Student: The target is a Uma2 family endonuclease from a Terriglobia bacterium.

Target sequence: MGVATLISLEEYLSTSYRPDRDYLEGEVIERNVGKRKHGYAQAEIATWFGSRKRQLHLQPLTELRLQVTPTRVRIPDLVIARIPIPDEEVFTHPPYLCIEIMSPDDTMANLQDRLDDYLAFGVPNIWVIDPWKFRGWTITPAGWSTTPDQIMRTADNSLAMPLADVLLP

Starting antibody Fv: VH: QVQLQQPGAELVKPGASVKLSCKASGYTFDDNDVHWVKQRPGHGLEWIGEIMPKFGMNNYNEKIQKKATLTADKSSSTAFMQLSSLTSEDSAVYYCARDDIDNYLDVWGAGTTVTVSS VL: DILLTQSPAILSVSPGERVSFSCRASQSVANLLHWYQQRTNGSPRLLIKYASKLHSGIPSRFSGSGSGTDFTLSINSVESEDIANYYCQQSLNYPKTFGSGTKLEIK

Here is the predicted structure of the unmutated complex.
């Protein structure tokens, strides 16, 4: 896009986009178009958490706007929130877990910019999942940590999600 | 068409370091990961690690900790592996290989024979 | 680490015969098991991906089967150019691991 038209946060928040878009300092930013493996992983992860809702006291949410700063709004691929979930249509407080699902079209700069927003927002658990290469990482201020046994865990060790449960048929 | 070019041989002394190159051509370097595989004479294949040029990220075989360092230079479309503190057990052929988008190694270099001479 | 055990270490067959290579994993790798051929003085070449899918450009006499822990590579009519070592490789868990290899010899 050559010339961006800046809009106010109020206008962004009152606008429905299809698909929904990020907002960064007045700019409305398109997200990558999802592909089959991305959509598959998103649905299976949502189901994995949804089927364990009572056990974990966690609610998966998709297409949820997070206002990560007064001027920045992000839409993670999944948000996992503690039950009861906040009574807000746009979250202004960090959820328990944000999950980003990689696609071949991602750049490191764009992905890291999103992760940095979640870190600065105070999200305690941040996952990156690559359904093409069958791998995942946990993200902390110290950086990216591998998951050599292919089981995604949270910092408090309260849950373990095997990647095979959500990436394989 | 898709190729990974490796130098044929490296002769090094024990305790030294060597930096092996793997130059990619015929595809967009950032689109695929590069893996490194060791083969000692009379032994099978041992996975050393991988580098994701697009993200600058690495995964290593923990059994080879501190032996290998993987880097990539986008401007030359070249992946590198530095082997340090060499011993005779590091004498091997070292292959680089490209993983396809679907998690298997579809293109291999010809390998670099490293000889550590005491 | 996931151990891949290949048997036998050496297969010796006559031209035109059917041959099968066995790969057994120490734990399930689902279908994330791939087969490579390595001729003398050559680098490995991908033959079969995801246990059973023939890679582009590989002759149809090669086939693969299995899932979980038990996998088989087959050549339905062995040719002289098939003299090589054959390796299985799993990509489910880190570190990626290769099998011990099976050498194919032709009488």
């Amino acid at each position: 896009m050559g010339v961006a038209t800046l809009i106010s946060l109020e206008e962004y928040l009152s606008t429905s986009y299809r698909p929904d878009r990020d907002y960064l300092e007045g700019e409305v930013i398109e997200r990558n178009v999802g592909k089959r493996k991305h959509g598959y992983a998103q649905a299976e992860i949502a189901t994995w958490f949804g089927s364990r809702k009572r056990q974990l006291h966690l609610q998966p949410l998709t297409e949820l706007r997070l206002q990560v700063t007064p001027t920045r709004v992000r839409i993670p691929d999944l948000v996992i929130a503690r039950i009861p979930i906040p009574d807000e249509e746009v979250f202004t407080h960090p959820p328990y877990l944000c999950i980003e699902i990689m696609s071949p079209d991602d750049t490191m700069a764009n992905l890291q910019d999103r992760l940095d927003d979640y870190l600065a927002f105070g999200v305690p658990n941040i996952w990156v999942i690559d359904p093409w290469k069958f791998r995942g990482w946990t993200i902390t201020p110290a950086g990216w940590s591998t998951t050599p046994d292919q089981i995604m865990r949270t910092a408090d060790n309260s849950l373990a999600m095997p990647l095979a449960d959500v990436l394989l048929p | 068409q898709v190729q990974l070019q490796q130098p044929g041989a490296e002769l090094v002394k024990p305790g030294a370091s060597v930096k092996l190159s793997c130059k990619a051509s015929g595809y967009t370097f950032d689109d695929n990961d590069v893996h490194w595989v060791k083969q000692r004479p009379g032994h099978g294949l041992e996975w050393i690690g991988e580098i994701m040029p697009k993200f600058g990220m690495n995964n290593y075989n923990e059994k080879i900790q501190k032996k290998a360092t993987l880097t990539a230079d986008k401007s030359s479309s070249t992946a590198f592996m530095q082997l340090s503190s060499l011993t005779s057990e590091d004498s091997a052929v070292y292959y680089c290989a490209r993983d396809d988008i679907d998690n298997y190694l579809d293109v291999w270099g010809a390998g670099t024979t490293v000889t550590v001479s005491s | 680490d996931i151990l891949l055990t290949q048997s036998p270490a050496i297969l010796s067959v006559s031209p035109g015969e059917r041959v099968s290579f066995s790969c057994r994993a120490s734990q399930s790798v689902a279908n994330l098991l791939h087969w490579y051929q390595q001729r003398t003085n050559g680098s490995p070449r991908l033959l079969i991906k995801y246990a059973s899918k023939l890679h582009s450009g590989i002759p149809s006499r090669f086939s693969g089967s299995g899932s979980g822990t038990d996998f088989t590579l087959s050549i339905n009519s062995v040719e002289s150019e098939d003299i090589a070592n054959y390796y299985c490789q799993q990509s489910l868990n880190y570190p990626k691991t290769f099998g011990s290899g099976t050498k194919l010899e032709i009488k």

Tutor: All structures and binding changes here are computed, not measured, and each outcome reflects how a structure prediction model rates the variant's interface.

Student: Numbering each chain sequentially, what does heavy N103→P in CDR-H3 do?

Tutor: Computed binding goes up sharply, and this variant becomes the incumbent. Proline rests against the target's loop residue K133, as asparagine did. Heavy D33 now also touches that lysine, while heavy F55 loses target T107 and light Y94 loses target R135. These shifts hardly explain so large a gain, but proline may hold CDR-H3 in a suitable shape.

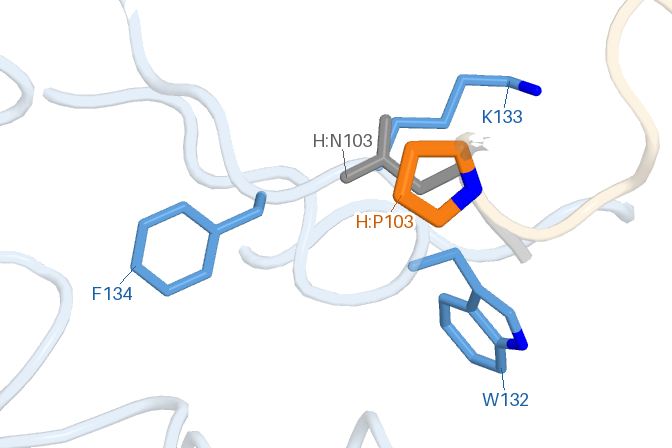
Heavy N103→P beside target W132, K133 and F134, with the old side chain gray, the new one orange and target residues blue. Here and below, any dashes link polar atoms that lie close in one sampled model; the text counts only contacts that most of the models share.

Student: What about heavy D33→R, M52→L and I101→V, one in each heavy CDR?

Tutor: That ranks far worse, and the model cannot place the antibody with confidence. In the incumbent, heavy D33 forms a salt bridge with R135 on a target strand, heavy M52 lies against target R135 and W137, and heavy I101 touches target W132. Putting one arginine opposite another is a plausible cause, though the replacements are not separated.

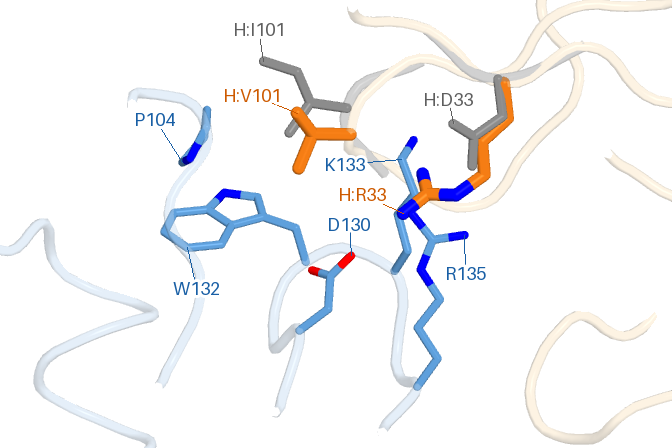
Heavy D33→R and I101→V laid onto the incumbent's pose, near target P104, D130, W132, K133 and R135.

Student: And heavy D33→Y and F55→Y with light N93→I?

Tutor: It is far inferior by the score, again without a reliable pose. Tyrosine at heavy 33 cannot supply the charge that paired with target R135. At heavy 55, in CDR-H2, it adds a hydroxyl to a ring that sat against target M102 and M108. Light N93, in CDR-L3, only grazed the target, so I suspect the heavy replacements more.

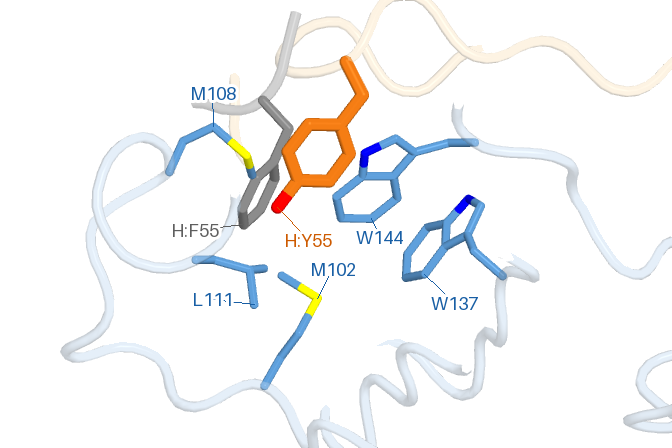
Heavy F55→Y with target M102, M108, L111, W137 and W144.

Student: How do heavy K54→I and D99→Q fare with light N93→H?

Tutor: The ranking is about level, so the incumbent stays. Heavy 54 trades hydrogen bonds to the backbone of target P104 and D106 for nonpolar contact with target M108. Heavy Q99 still lies against target K133 but loses the salt bridge, and light H93 remains marginal. The bridge from heavy D102 to target K37 also disappears. Either these polar links matter little, or new packing offsets their loss.

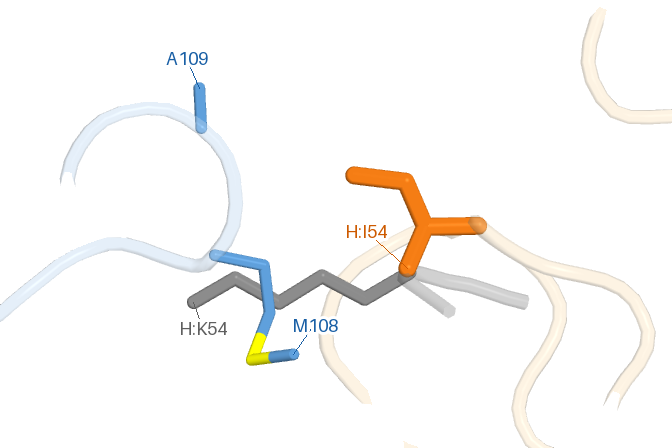
Heavy K54→I near target M108 and A109, with the old binder laid onto the new pose.

Student: Suppose we combine heavy D33→S and P103→L with light L92→A.

Tutor: Computed binding drops steeply, and no dependable pose emerges. Serine removes the charge facing target R135, leucine gives up proline's backbone constraint, and alanine shortens a CDR-L3 side chain that covered target F134. Any of them could contribute.

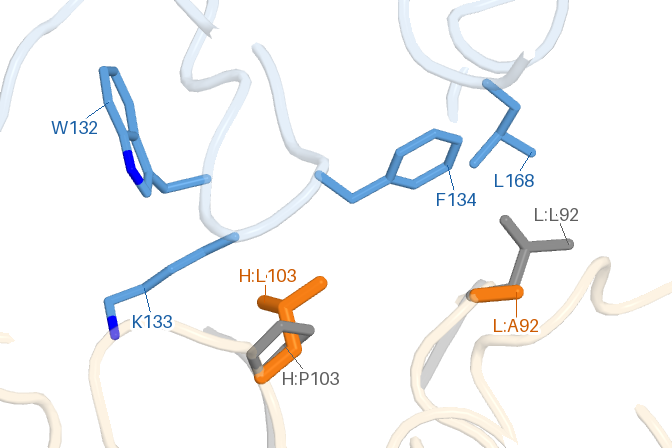
Light L92→A and heavy P103→L laid onto the incumbent's pose, near target W132, K133, F134 and L168.

Student: What happens with heavy D99→Y and P103→T plus light N93→D?

Tutor: This variant ranks far worse. Both new heavy residues still contact target K133, and although position 99 loses its salt bridge to that lysine, heavy D33 gains one. Light D93 only skims the target loop from P148 to Q150. The contacts explain little. Losing the proline may be costly, as may placing an acid near target D149.

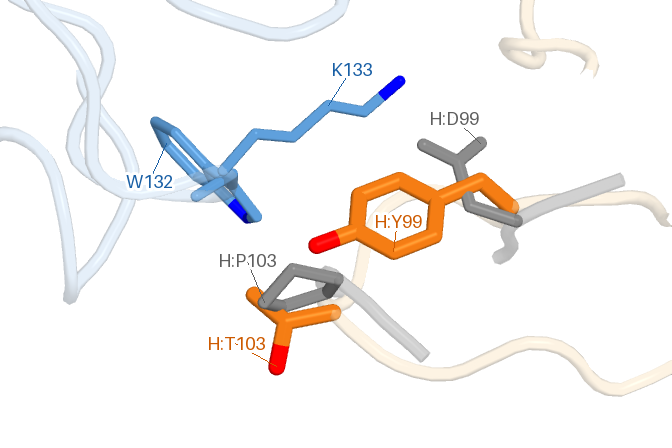
Heavy P103→T and D99→Y beside target W132 and K133.

Student: How about heavy E50→Q and M52→Y in CDR-H2, with light L92→F?

Tutor: Computed binding is essentially unchanged, and the incumbent stands. Heavy Q50 gives up a salt bridge with target R135, while heavy Y52 stays against that arginine and exchanges target W137 for M102. Light F92 keeps target F134 and the backbone hydrogen bond to Q150, and also reaches A164 on a target helix. The added packing may compensate for the missing charge.

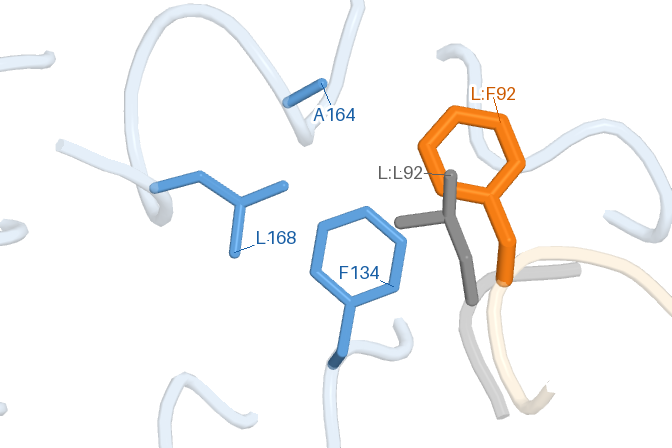
Light L92→F with target F134, A164 and L168.

Student: What does light Y94→S in CDR-L3 do alone?

Tutor: It is inferior by the score. The tyrosine lies against target P148 and Q150, whereas serine scarcely reaches them, and heavy D33 also loses its packing against target K133. Since this is a single replacement, it suggests that the large ring is useful for covering this target loop.

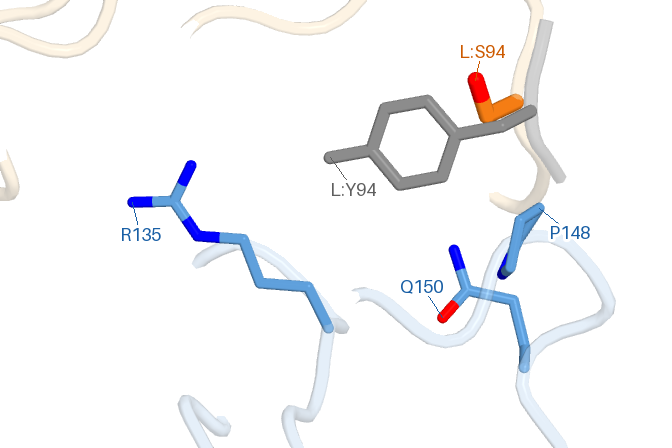
Light Y94→S with target R135, P148 and Q150.

Student: And heavy M52→I, M57→L and D102→G?

Tutor: Computed binding goes up, and all three pass into the new incumbent. In CDR-H2, I52 keeps methionine's contacts with target R135 and W137, and L57 keeps those with target W137 and W144. Heavy G102 loses the salt bridge to target K37, but heavy D33 gains one with target K133, and heavy F55 reaches target L111. Branched side chains, being less flexible than methionine, may suit this tryptophan surface, though the glycine could equally be responsible.

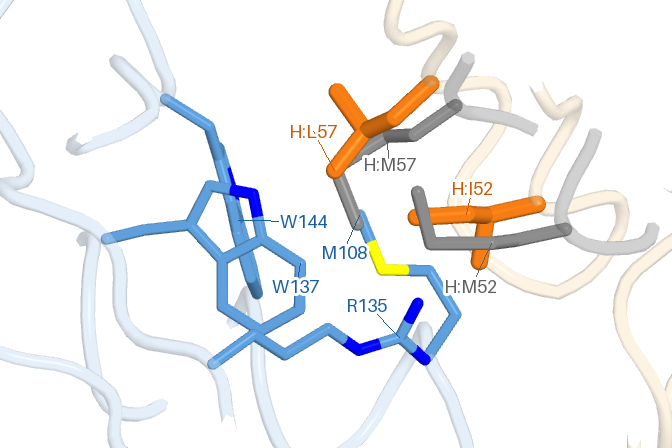
Heavy M57→L and M52→I with target M108, R135, W137 and W144.

Student: What comes of heavy D33→I, E50→L and I101→F?

Tutor: The variant is far inferior by the score, with no trustworthy placement. Heavy D33 bridged to target K133 and R135, and heavy E50 to R135. Making both hydrophobic probably leaves that arginine without a charged partner. Heavy I101 only brushed target W132, and the effect of enlarging it cannot be separated out.

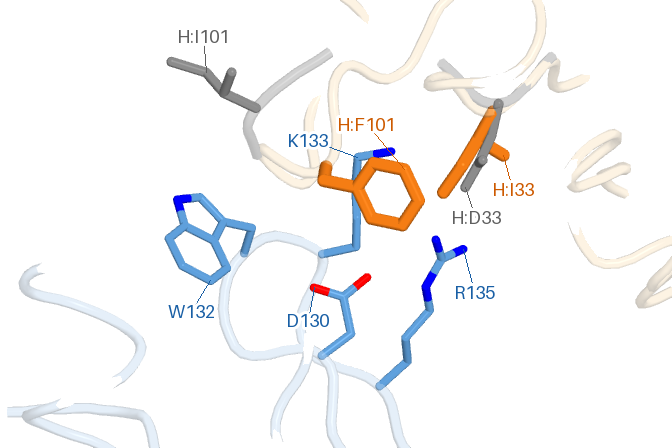
Heavy I101→F and D33→I laid onto the incumbent's pose, near target D130, W132, K133 and R135.

Student: What about heavy N32→I in CDR-H1, with heavy G102→V and light N93→A?

Tutor: Computed binding falls a long way. Heavy 32 loses its faint contact with target K133, and heavy V102 is as peripheral as the glycine was. Light 93 no longer rests on target D149, and its neighbor, light Y94, loses both its packing and its backbone hydrogen bond with target P148. A loosened CDR-L3 may account for the fall, although valine could also strain a CDR-H3 conformation that glycine allows.

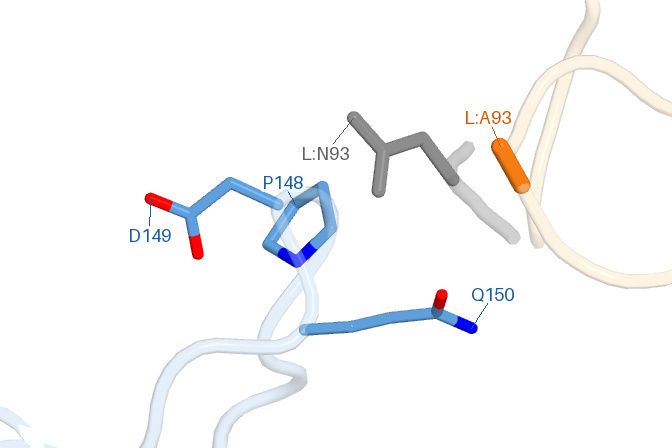
Light N93→A with target P148, D149 and Q150.

Student: And heavy D31→E, N59→G and D100→G, again one per heavy CDR?

Tutor: The score hardly moves, so none is kept. Heavy 31 and 100 only graze target K133 before and after, and heavy 59 loses a tenuous contact with target T146. Heavy I101 settles against target W132. The replaced side chains appear to contribute little.

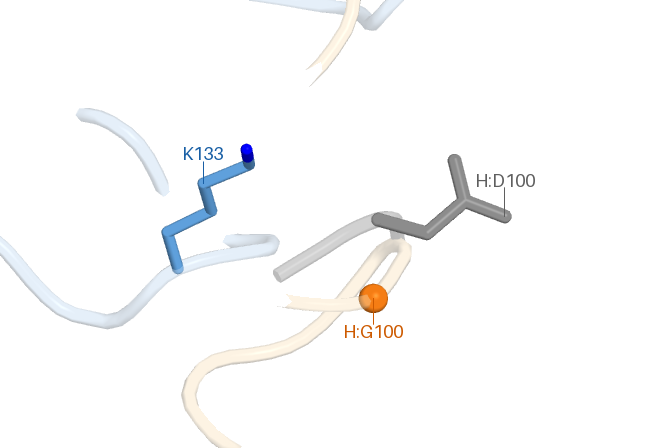
Heavy D100→G beside target K133.

Student: What does heavy I101→E in CDR-H3 do alone?

Tutor: It ranks about the same, leaving the incumbent in place. A faint contact with target W132 gives way to a hydrogen bond between the residue's backbone and target K37. Swapping a hydrophobic side chain for an acid with so little effect suggests an exposed position at the rim.

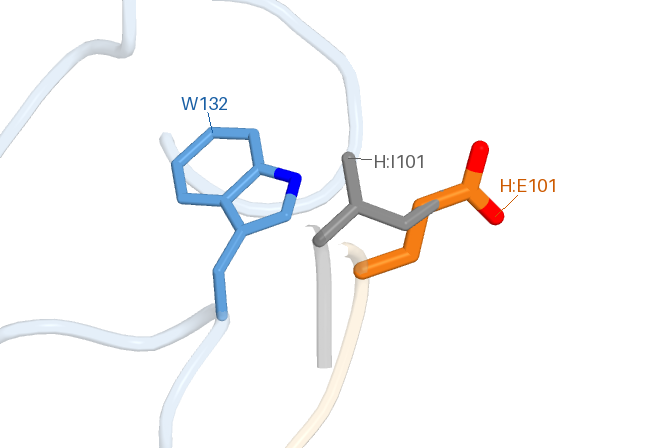
Heavy I101→E beside target W132.

Student: And heavy I101→E together with heavy F55→L and light L92→M?

Tutor: That is superior by the score and becomes the incumbent. Heavy L55 retains target M102, M108 and W144, and exchanges L111 for W137. Light M92 stays on target F134 but loses the backbone hydrogen bond to Q150. Heavy E101 hardly meets the target, and heavy D33 loses its bridge to target K133. Because the glutamate made no difference alone, the gain probably involves better nonpolar fit at heavy 55, light 92 or both.

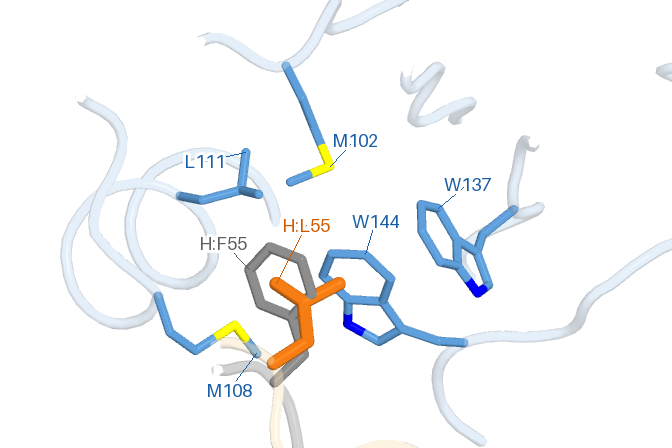
Heavy F55→L with target M102, M108, L111, W137 and W144.

Student: Which design is best overall?

Tutor: That last variant, which ranks far better than the start and has a confidently predicted interface. It carries heavy M52→I, F55→L, M57→L, I101→E, D102→G and N103→P, plus light L92→M.

Its sequence: VH: QVQLQQPGAELVKPGASVKLSCKASGYTFDDNDVHWVKQRPGHGLEWIGEIIPKLGLNNYNEKIQKKATLTADKSSSTAFMQLSSLTSEDSAVYYCARDDEGPYLDVWGAGTTVTVSS VL: DILLTQSPAILSVSPGERVSFSCRASQSVANLLHWYQQRTNGSPRLLIKYASKLHSGIPSRFSGSGSGTDFTLSINSVESEDIANYYCQQSMNYPKTFGSGTKLEIK

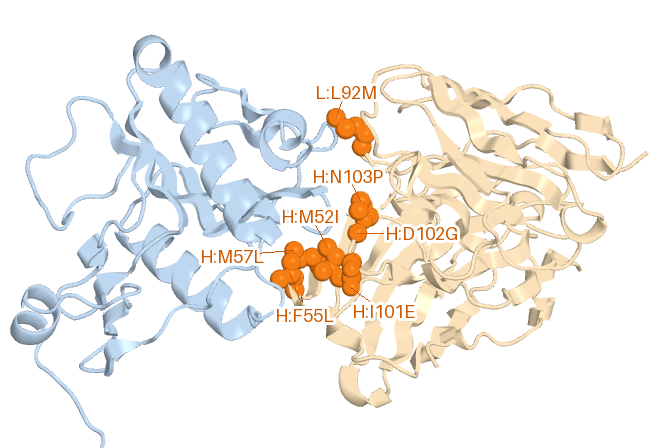
The whole final complex, with the target pale blue, the binder pale orange and side chains that differ from the start as orange spheres.

Student: So what does this target want from a binder?

Tutor: The predictions favor acids facing target R135, especially heavy D33. Every variant replacing it lost its pose, though always alongside other replacements, while heavy E50 looks more negotiable. Against target K133 they favor proline at heavy 103, the clearest single gain, with heavy D99 supplying a salt bridge that may be dispensable.

They also favor branched aliphatic residues at heavy 52, 55 and 57 over the patch of target M102, M108, W137 and W144, although these arrived in groups. On the light chain, they favor a sizable hydrophobic residue at 92, joining L32 on target F134, and tyrosine at 94 against target P148 and Q150.

Heavy 31, 59, 100 and 101 appear more forgiving. The predictions argue against removing the charge at heavy 33, giving up the proline or shrinking light Y94. They also suggest caution at light 93, where isoleucine, aspartate and alanine each appeared in a variant that ranked far worse.